# Interface changes in a minibinder against a phage restriction endonuclease

The target was a restriction endonuclease, or possibly one domain of it, from an unclassified member of the Caudoviricetes. Its binding site was mostly helical, a strip of hydrophobic side chains bordered by charged ones.

Target sequence: MMEDFDELVDYALADYPVYLTIVTSKIDGKTNAEIHSLLLSQHNINYSHEYISSLWRNKIPRVIAAQAENEIVIRTYRKQGKRFKKCSRCGQIKPIHSNFFTKNKTSKDGFYSICKKCRAEIRKERKMNVGHTITSYQES

Starting binder, 67 residues: MSKKEKELRKFLVKEAKKAVKRIIKNKKESGDLTPAAKEELEEFIISQFSFAGDELKEKIKEELKKQ

Backbone model:
């Protein structure tokens, strides 16, 4: 049970440090100009004011609500005896479900063997190799 | 609470309603929704979406009545 809004946000956005920066800054009363500067200095991300506002209104609330949805999927899969699998990178056992694994039509079970969290981490690691000074467009 | 916190809570209500509709629709299509199973699922949904306080809880209860 979540007792404090700040703790809720920290928990739900633990895997989304950029979004956490946006939320904490908005609640602290920072302008989009200040948030733009923080994202550039702390995360090396160049988001427009319009994109920051879009994330605030749509993506960020969706991610937070998705945490609750993910818990419901896990509980439902356990109760119904539906299939889980082990992520081949992190070893965590997760439902065979599109919230946790990317769909992959060439796989036997229809889902990629590495979970979405690990795929995002691998993608970040590859971008941090030689020549990783990237232009203004950002992945989130 | 701050103005921005109130904004975020409103956006969360909107997204939570979408998630509830999706969860219930998927369960109905699977054919696993006996009255007892429905009540238990609704308790899970309310429990997991109570993070935004009593207003969100009441909005979720209202949405569940429509389903």
């Amino acid at each position: 049970m979540m007792e404090d809004f700040d703790e809720l946000v920290d928990y739900a956005l633990a895997d989304y440090p950029v979004y956490l920066t946006i939320v904490t800054s908005k609640i602290d009363g920072k302008t989009n100009a200040e948030i733009h500067s923080l994202l550039l200095s702390q995360h090396n991300i160049n988001y427009s004011h319009e994109y920051i506002s879009s994330l605030w209104r749509n993506k960020i609330p969706r991610v937070i609500a998705a945490q609750a949805e993910n818990e419901i999927v896990i509980r439902t899969y356990r109760k119904q005896g539906k299939r889980f699998k082990k992520c081949s990178r992190c070893g965590q056992i997760k439902p065979i479900h599109s919230n946790f694994f990317t769909k992959n039509k060439t796989s036997k079970d229809g889902f990629y063997s590495i979970c979405k969290k690990c795929r995002a981490e691998i993608r970040k690691e590859r971008k941090m190799n030689v020549g990783h000074t990237i232009t203004s467009y950002q992945e989130s | 609470m701050s103005k921005k916190e109130k904004e975020l809570r409103k956006f969360l209500v909107k997204e939570a309603k979408k998630a509830v509709k999706r969860i219930i629709k998927n369960k109905k299509e699977s054919g696993d929704l006996t009255p007892a199973a429905k009540e238990e699922l609704e308790e899970f949904i309310i429990s997991q979406f109570s993070f935004a306080g009593d207003e969100l809880k009441e909005k979720i209860k209202e949405e569940l009545k429509k389903q």

All structures and all shifts in binding described here were computed, and none was measured.

In the starting model, the binder's first helix laid Leu8, Phe11 and Leu12 against a patch formed by target Phe5, Trp56, Pro61 and Ile64. Its second helix and the following loop placed Ile45, Gln48 and Phe49 around target Ile72. Each variant was made from, and compared with, the current lead, initially the starting binder.

## Isoleucine in place of Phe51

Given isoleucine in place of Phe51, the binder was predicted to bind far worse. The original loop residue rested on target Leu8, and the variant could not be placed reliably on the target. A shorter, branched side chain may have lacked the reach of the ring.

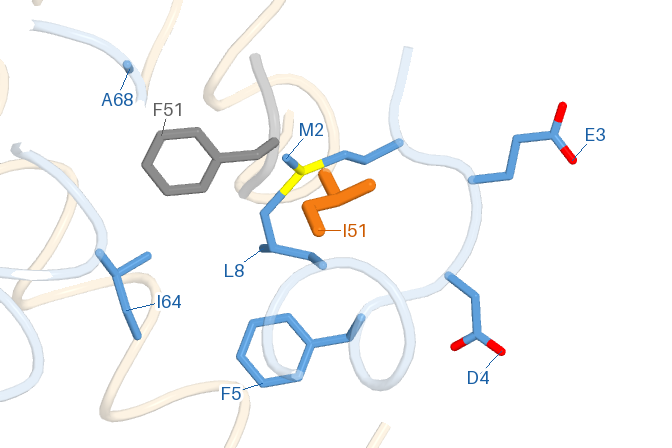
Isoleucine (orange) in place of Phe51 (gray), overlaid on the earlier pose, with target residues including Phe5, Leu8 and Ile64 in blue. Throughout, dashed lines are the polar contacts of just the one model drawn; the description keeps to bonds found in a majority of the models.

## Phenylalanine in place of Arg9 and methionine in place of Gln48

For the variant with Phe9 and Met48, predicted affinity fell sharply. Binder Arg9 had lain against target Phe5, and Gln48 against target Ala68, Glu71 and Ile72. No dependable binding mode emerged, and the effects of the two changes could not be separated.

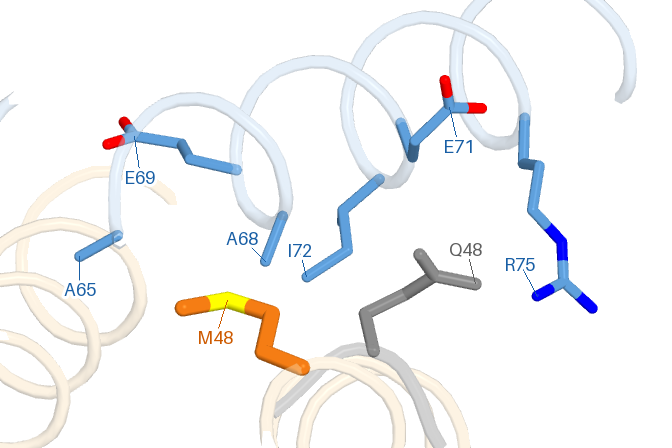
Methionine in place of Gln48, overlaid on the earlier pose near target Ala68, Glu71 and Ile72.

## Tyrosine in place of both Phe11 and Gln48

With the two tyrosines, the binder was expected to bind less tightly. Its Tyr11 retained the contacts with target Trp56, Arg57 and Pro61, while Tyr48 kept target Ala68 and Ile72 but lost Glu71. The second helix also lost packing against target Arg75 and Lys79, suggesting that added bulk had shifted it.

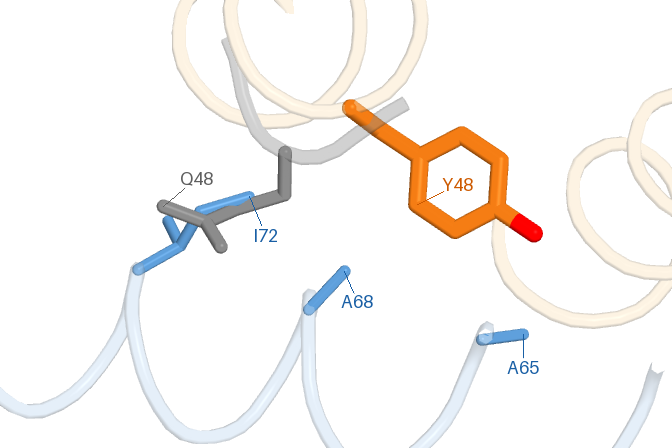
Tyrosine in place of Gln48 near target Ala65, Ala68 and Ile72, with the earlier binder overlaid on the new pose.

## Tyrosine in place of Arg22

Tyrosine at this first-helix position was a large predicted loss for binding. Arg22 had formed a salt bridge with target Glu69, which a neutral ring cannot reproduce. The variant's placement was uncertain, consistent with that charge pair helping to position the helix.

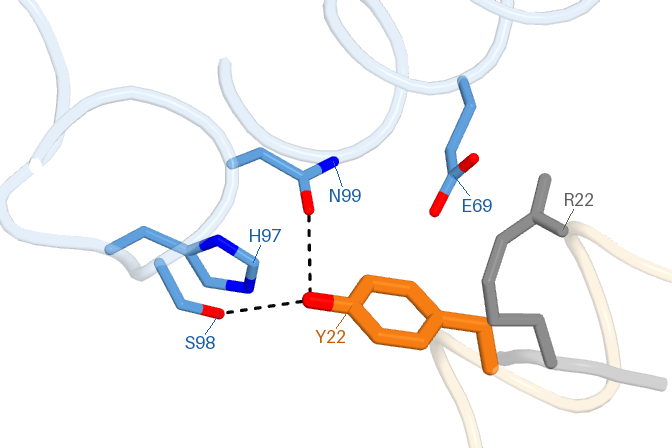
Tyrosine in place of Arg22, with target Glu69, His97 and Asn99.

## Asparagine in place of Glu40 and leucine in place of Gln48

Given Asn40 and Leu48 in its second helix, the binder was predicted to bind much worse. Its Glu40 had paired with target Lys79. The variant adopted a different pose, with Asn40 hydrogen-bonded to the backbone of target Lys26 and Leu48 against target Ile64 and Ala65. Either change could have caused the move.

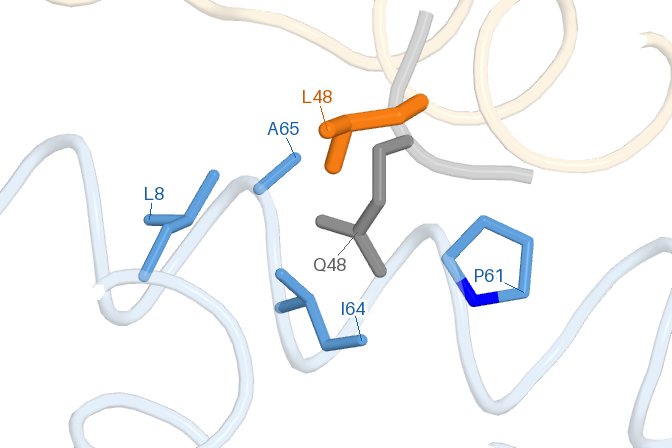
Leucine in place of Gln48 near target Ile64 and Ala65, with the earlier binder overlaid on the new pose.

## Glutamine in place of Lys4 and proline in place of Leu12

For the variant with Gln4 and Pro12, computed affinity dropped steeply, and no reliable complex was obtained. Binder Lys4 had touched target Trp56 and the like-charged Lys26, while Leu12 sat among target Phe5, Pro61 and Ile64. Proline disrupts helices, which plausibly outweighed any relief of repulsion.

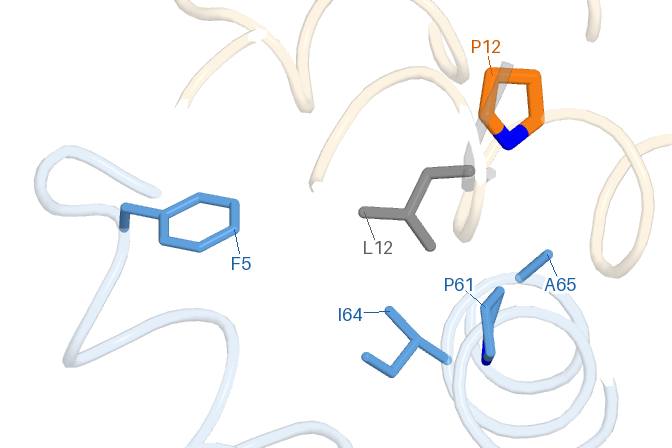
Proline in place of Leu12, overlaid on the earlier pose near target Phe5, Pro61 and Ile64.

## Glutamine in place of Ser30 and valine in place of Ala37

With Gln30 and Val37, the binder was expected to bind more tightly, and it became the current lead. Neither original residue had touched the target consistently. Gln30, late in the first helix, hydrogen-bonded to target Lys82, and Val37, in the second, met target Gln80. The larger side chains apparently extended the interface enough to offset losing the salt bridge from binder Glu40 to target Lys79.

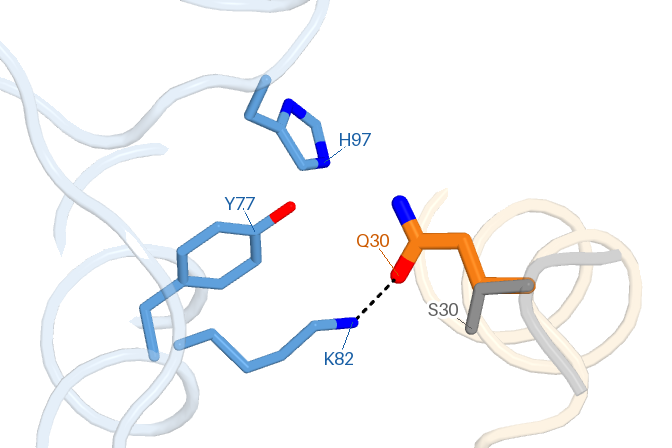
Glutamine in place of Ser30 near target Tyr77, Lys82 and His97, with the earlier binder overlaid on the new pose.

## Methionine in place of Arg22 and asparagine in place of Leu41

Met22 with Asn41 was a large modelled loss for binding and left the pose unresolved. Methionine removed the salt bridge to target Glu69, while asparagine put a polar group where leucine had grazed target Ile72 and Thr76. The result resembled that of Tyr22, although Asn41 may have contributed.

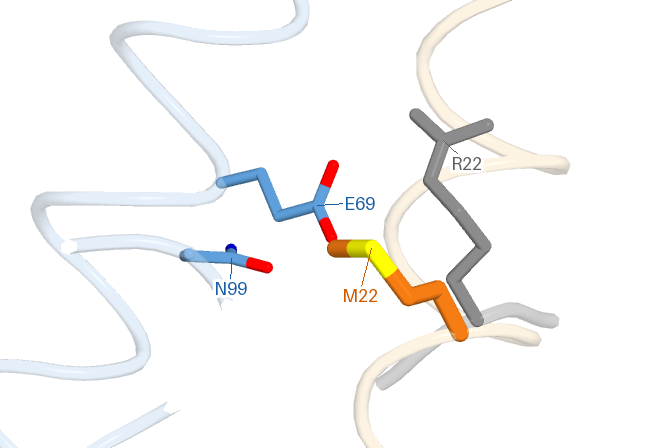
Methionine in place of Arg22, overlaid on the earlier pose near target Glu69 and Asn99.

## Valine in place of Glu5

Given Val5, the binder was predicted to bind far worse. Its Glu5 had rested against target Phe5, and the variant had no trustworthy placement. That contact hardly explained so large an effect, though valine's low helix propensity may have weakened the first helix.

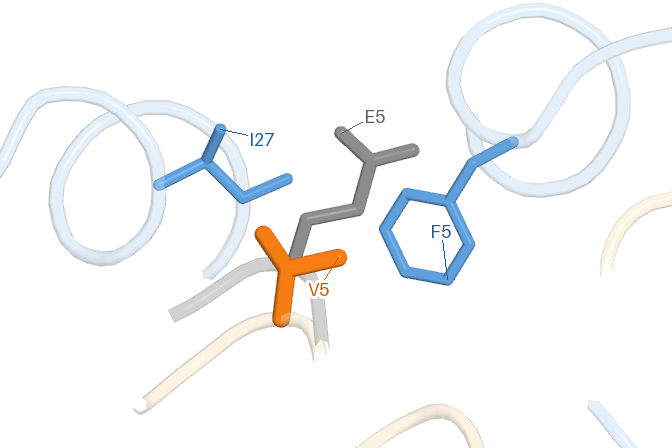
Valine in place of Glu5, with target Phe5 and Ile27.

## Tryptophan in place of Glu15 and proline in place of Glu40

For the variant with Trp15 and Pro40, predicted affinity fell greatly, with no clear binding mode. Binder Glu15 had contacted target Pro61 and Arg62, and Glu40 had lain along target Lys79. Crowding by tryptophan or distortion of the second helix by proline could have been responsible.

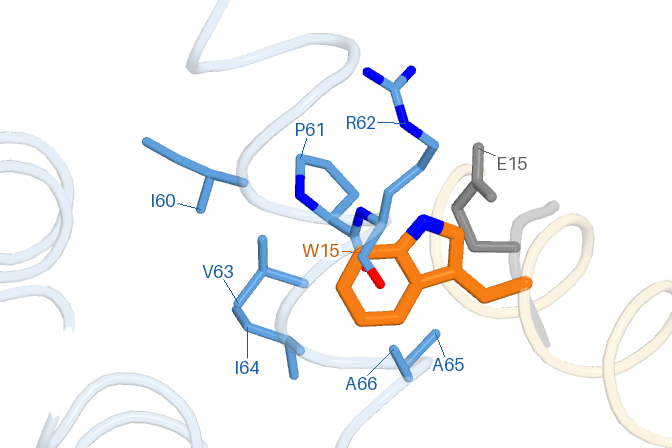
Tryptophan in place of Glu15, overlaid on the earlier pose near target Pro61, Arg62 and Ala65.

## Phenylalanine in place of Lys27

With Phe27 in its first helix, the binder was expected to bind more tightly, and the change was carried forward. The lysine had hydrogen-bonded to target Gln80 but lay near the positive charge of target Lys82. The ring instead nestled among target Val73, Thr76, Tyr77 and His97, probably both burying nonpolar surface and removing repulsion. Binder Asn26 gained a hydrogen bond to target Asn99, while Gln30 lost its bond to target Lys82.

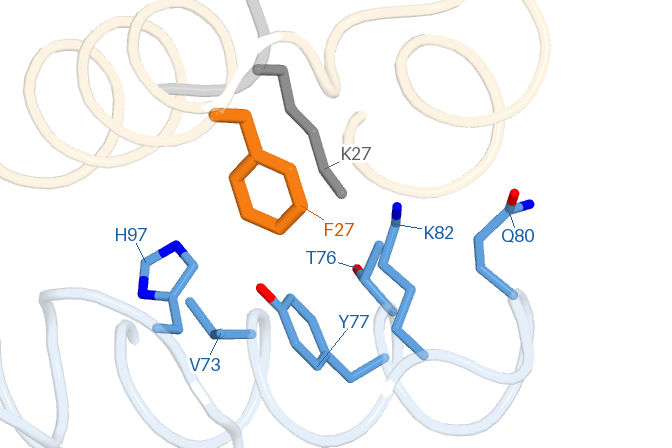
Phenylalanine in place of Lys27, with target Val73, Thr76, Tyr77 and His97.

## Tyrosine in place of Leu12

Tyr12 was a predicted loss for binding. It kept leucine's contacts with target Phe5, Ile64 and Ala65 but exchanged target Pro61 for Leu8, and binder Glu5 slipped off target Phe5. The patch seemed less suited to a large ring with a polar tip.

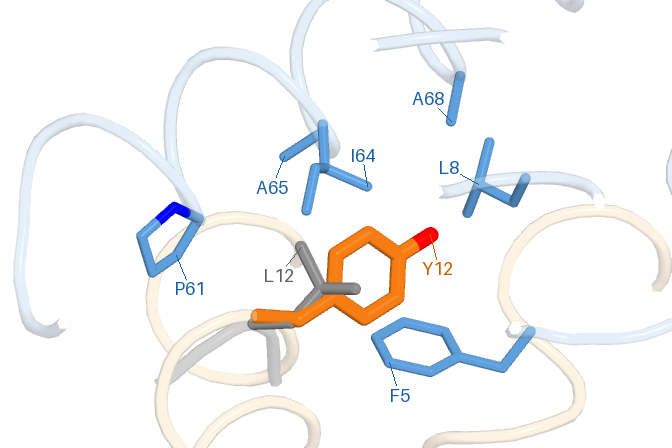
Tyrosine in place of Leu12, with target Phe5, Leu8, Pro61 and Ile64.

## Glutamate in place of Asp32 and aspartate in place of Ser50

Given Glu32 and Asp50 in its loops, the binder was predicted to bind about as well, and neither was kept. Glu32 stayed against target Lys82 but traded the salt bridge for packing and a hydrogen bond with target Tyr77. Ser50 had lacked a stable contact, whereas Asp50 approached the like charge of target Asp4. Gains and penalties may have cancelled.

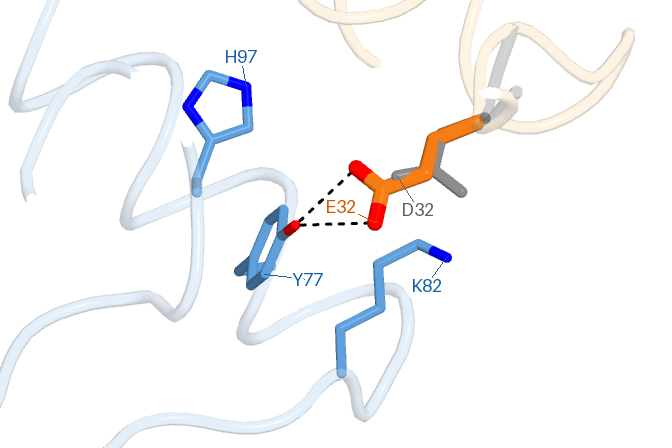
Glutamate in place of Asp32, with target Tyr77, Lys82 and His97.

## Glutamine in place of Leu12 and tyrosine in place of Phe27

For the variant with Gln12 and Tyr27, modelled affinity fell far below that of the current lead, and its position on the target was uncertain. Both changes added polar groups at packed sites, by target Phe5 and Ile64 and by target Val73 and Tyr77, respectively. Burying either group may have been costly.

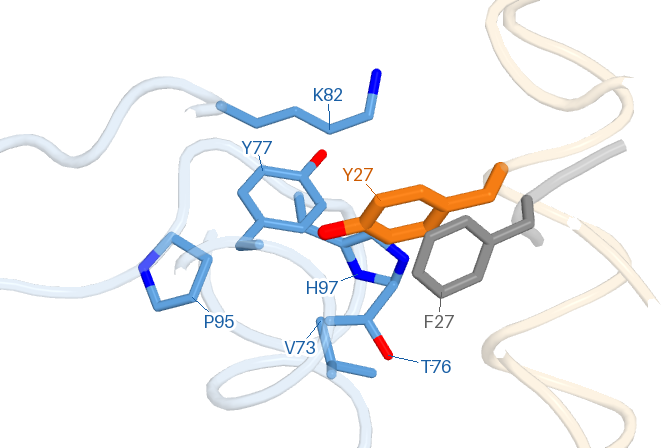
Tyrosine in place of Phe27, overlaid on the earlier pose near target Val73, Tyr77 and His97.

## Leucine in place of Asp32 and valine in place of Gln48

With Leu32 and Val48, the binder was expected to bind more tightly, making it the current lead. Position 32 gave up its salt bridge to target Lys82 to lie against target Tyr77. Position 48 kept target Ile72 and exchanged target Glu71 for Met2 and Ala68. Binder Gln30 also gained a hydrogen bond to target Ser98, and Phe49 regained target Ala65 and Ile72. Better nonpolar packing probably outweighed the lost polar contacts, but neither change was tested alone.

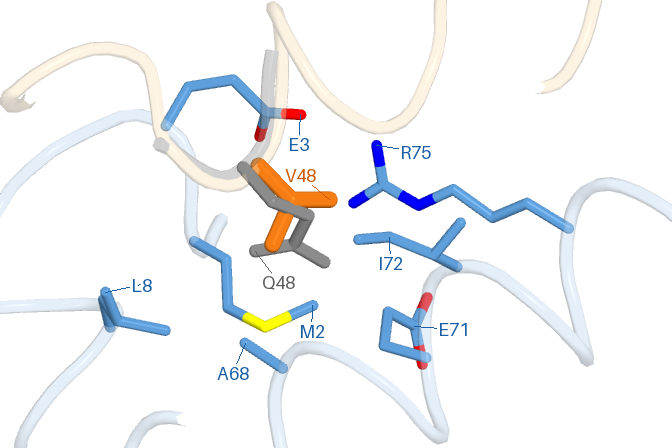
Valine in place of Gln48, with target Met2, Ala68 and Ile72.

## Valine in place of both Ile23 and Phe44

The two valines were roughly binding-neutral in the prediction and were not retained. Binder Val23 kept target Glu69 but lost Ile72. Binder Val44 kept target Arg75, lost Thr76 and Lys79, and picked up Ile72. A restored salt bridge from binder Glu40 to target Lys79 may have compensated for the smaller side chains.

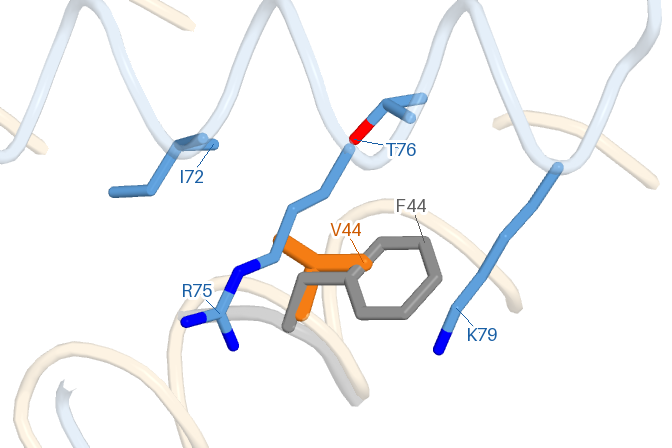
Valine in place of Phe44, with target Ile72, Arg75, Thr76 and Lys79.

## Arginine in place of Ala19 and alanine in place of Leu41

Given Arg19 and Ala41, the binder was predicted to bind far worse. Arg19 formed a salt bridge with target Glu69, which alanine had merely touched, but binder Arg22 stopped packing there. Ala41 no longer reached target Thr76, and binder Asn26 and Phe27 lost target Asn99 and Tyr77, respectively. The new charge pair apparently could not repay the disturbed fit.

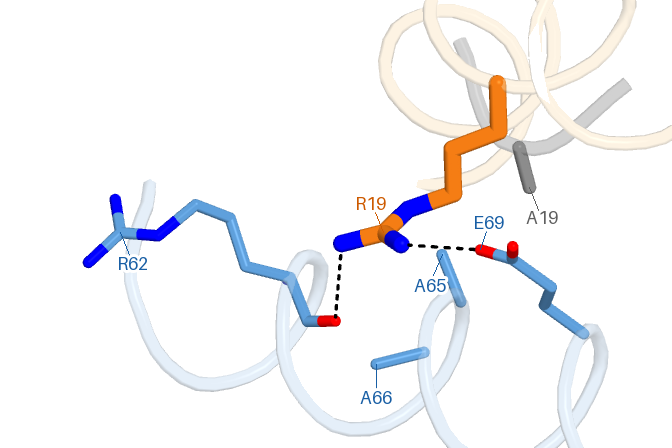
Arginine in place of Ala19, with target Ala65, Ala66 and Glu69.

## Methionine in place of Val48

For the Met48 variant, computed affinity stayed about level, so valine remained. Methionine preserved the contacts with target Met2, Ala68 and Ile72 and added target Leu8 and Glu71 without evident benefit. This tolerance hinted that Phe9 had driven the earlier loss involving Met48, although the background sequence differed.

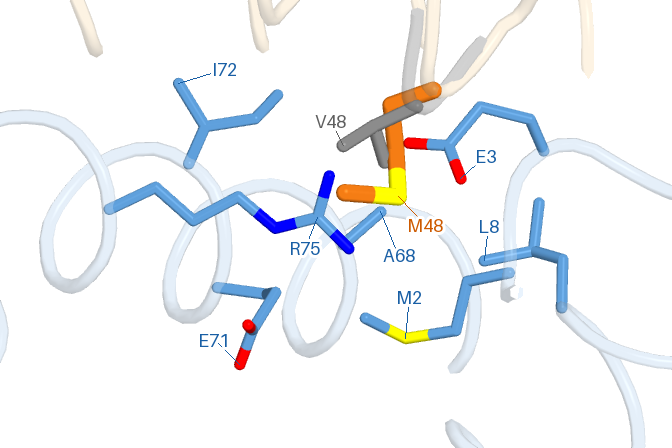
Methionine in place of Val48, with target Met2, Leu8, Ala68 and Ile72.

## Leucine in place of Phe44

With Leu44, the binder was expected to bind about as tightly, and the current lead stood. Leucine still covered target Arg75 and Thr76, though not Lys79. As with valine, the result suggested that this second-helix position did not need a ring.

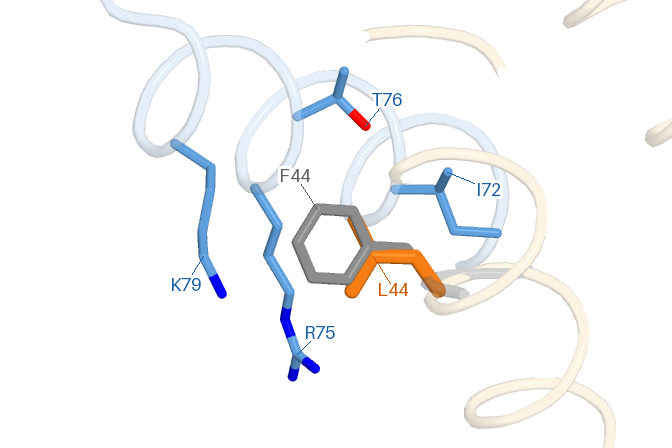
Leucine in place of Phe44, with target Arg75, Thr76 and Lys79.

## The resulting binder and the target's preferences

The best design carried Phe27, Gln30, Leu32, Val37 and Val48. It was predicted to bind far better than the starting binder, and its interface was modelled with confidence.

Final sequence: MSKKEKELRKFLVKEAKKAVKRIIKNFKEQGLLTPAVKEELEEFIISVFSFAGDELKEKIKEELKKQ

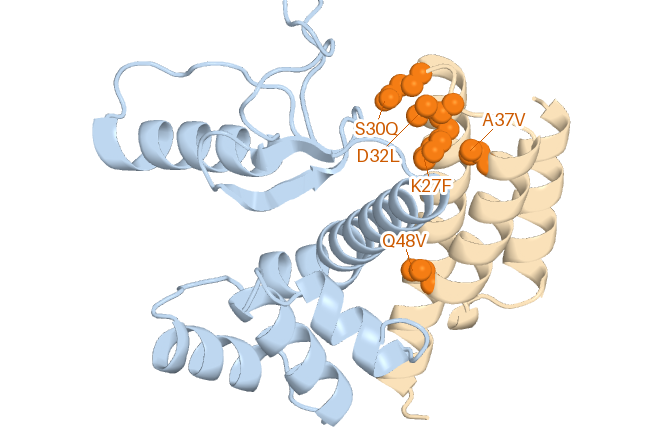
The whole final complex, with the target pale blue, the binder pale orange and side chains that differ from the start as orange spheres.

The predictions favored a hydrophobic binder face: Leu8, Phe11 and Leu12 over the patch around target Phe5, Trp56 and Pro61, Ile45 and Phe49 on target Ile72, and Phe51 on target Phe5 and Leu8. They rewarded extending that face with phenylalanine at binder position 27, against target Val73 and Tyr77. Leu32 with Val48, and Gln30 with Val37, were favored as pairs. Among polar binder residues, Arg22 opposite target Glu69 and Glu5 beside target Phe5 appeared worth preserving.

Binder position 44 accepted smaller nonpolar side chains, and position 48 accepted valine or methionine. The predictions disfavored isoleucine at 51, a bulky or polar residue at 12 and loss of the charge at 22. On the weaker evidence of paired changes, they also argued against proline in either helix and against small or polar replacements for binder Leu41.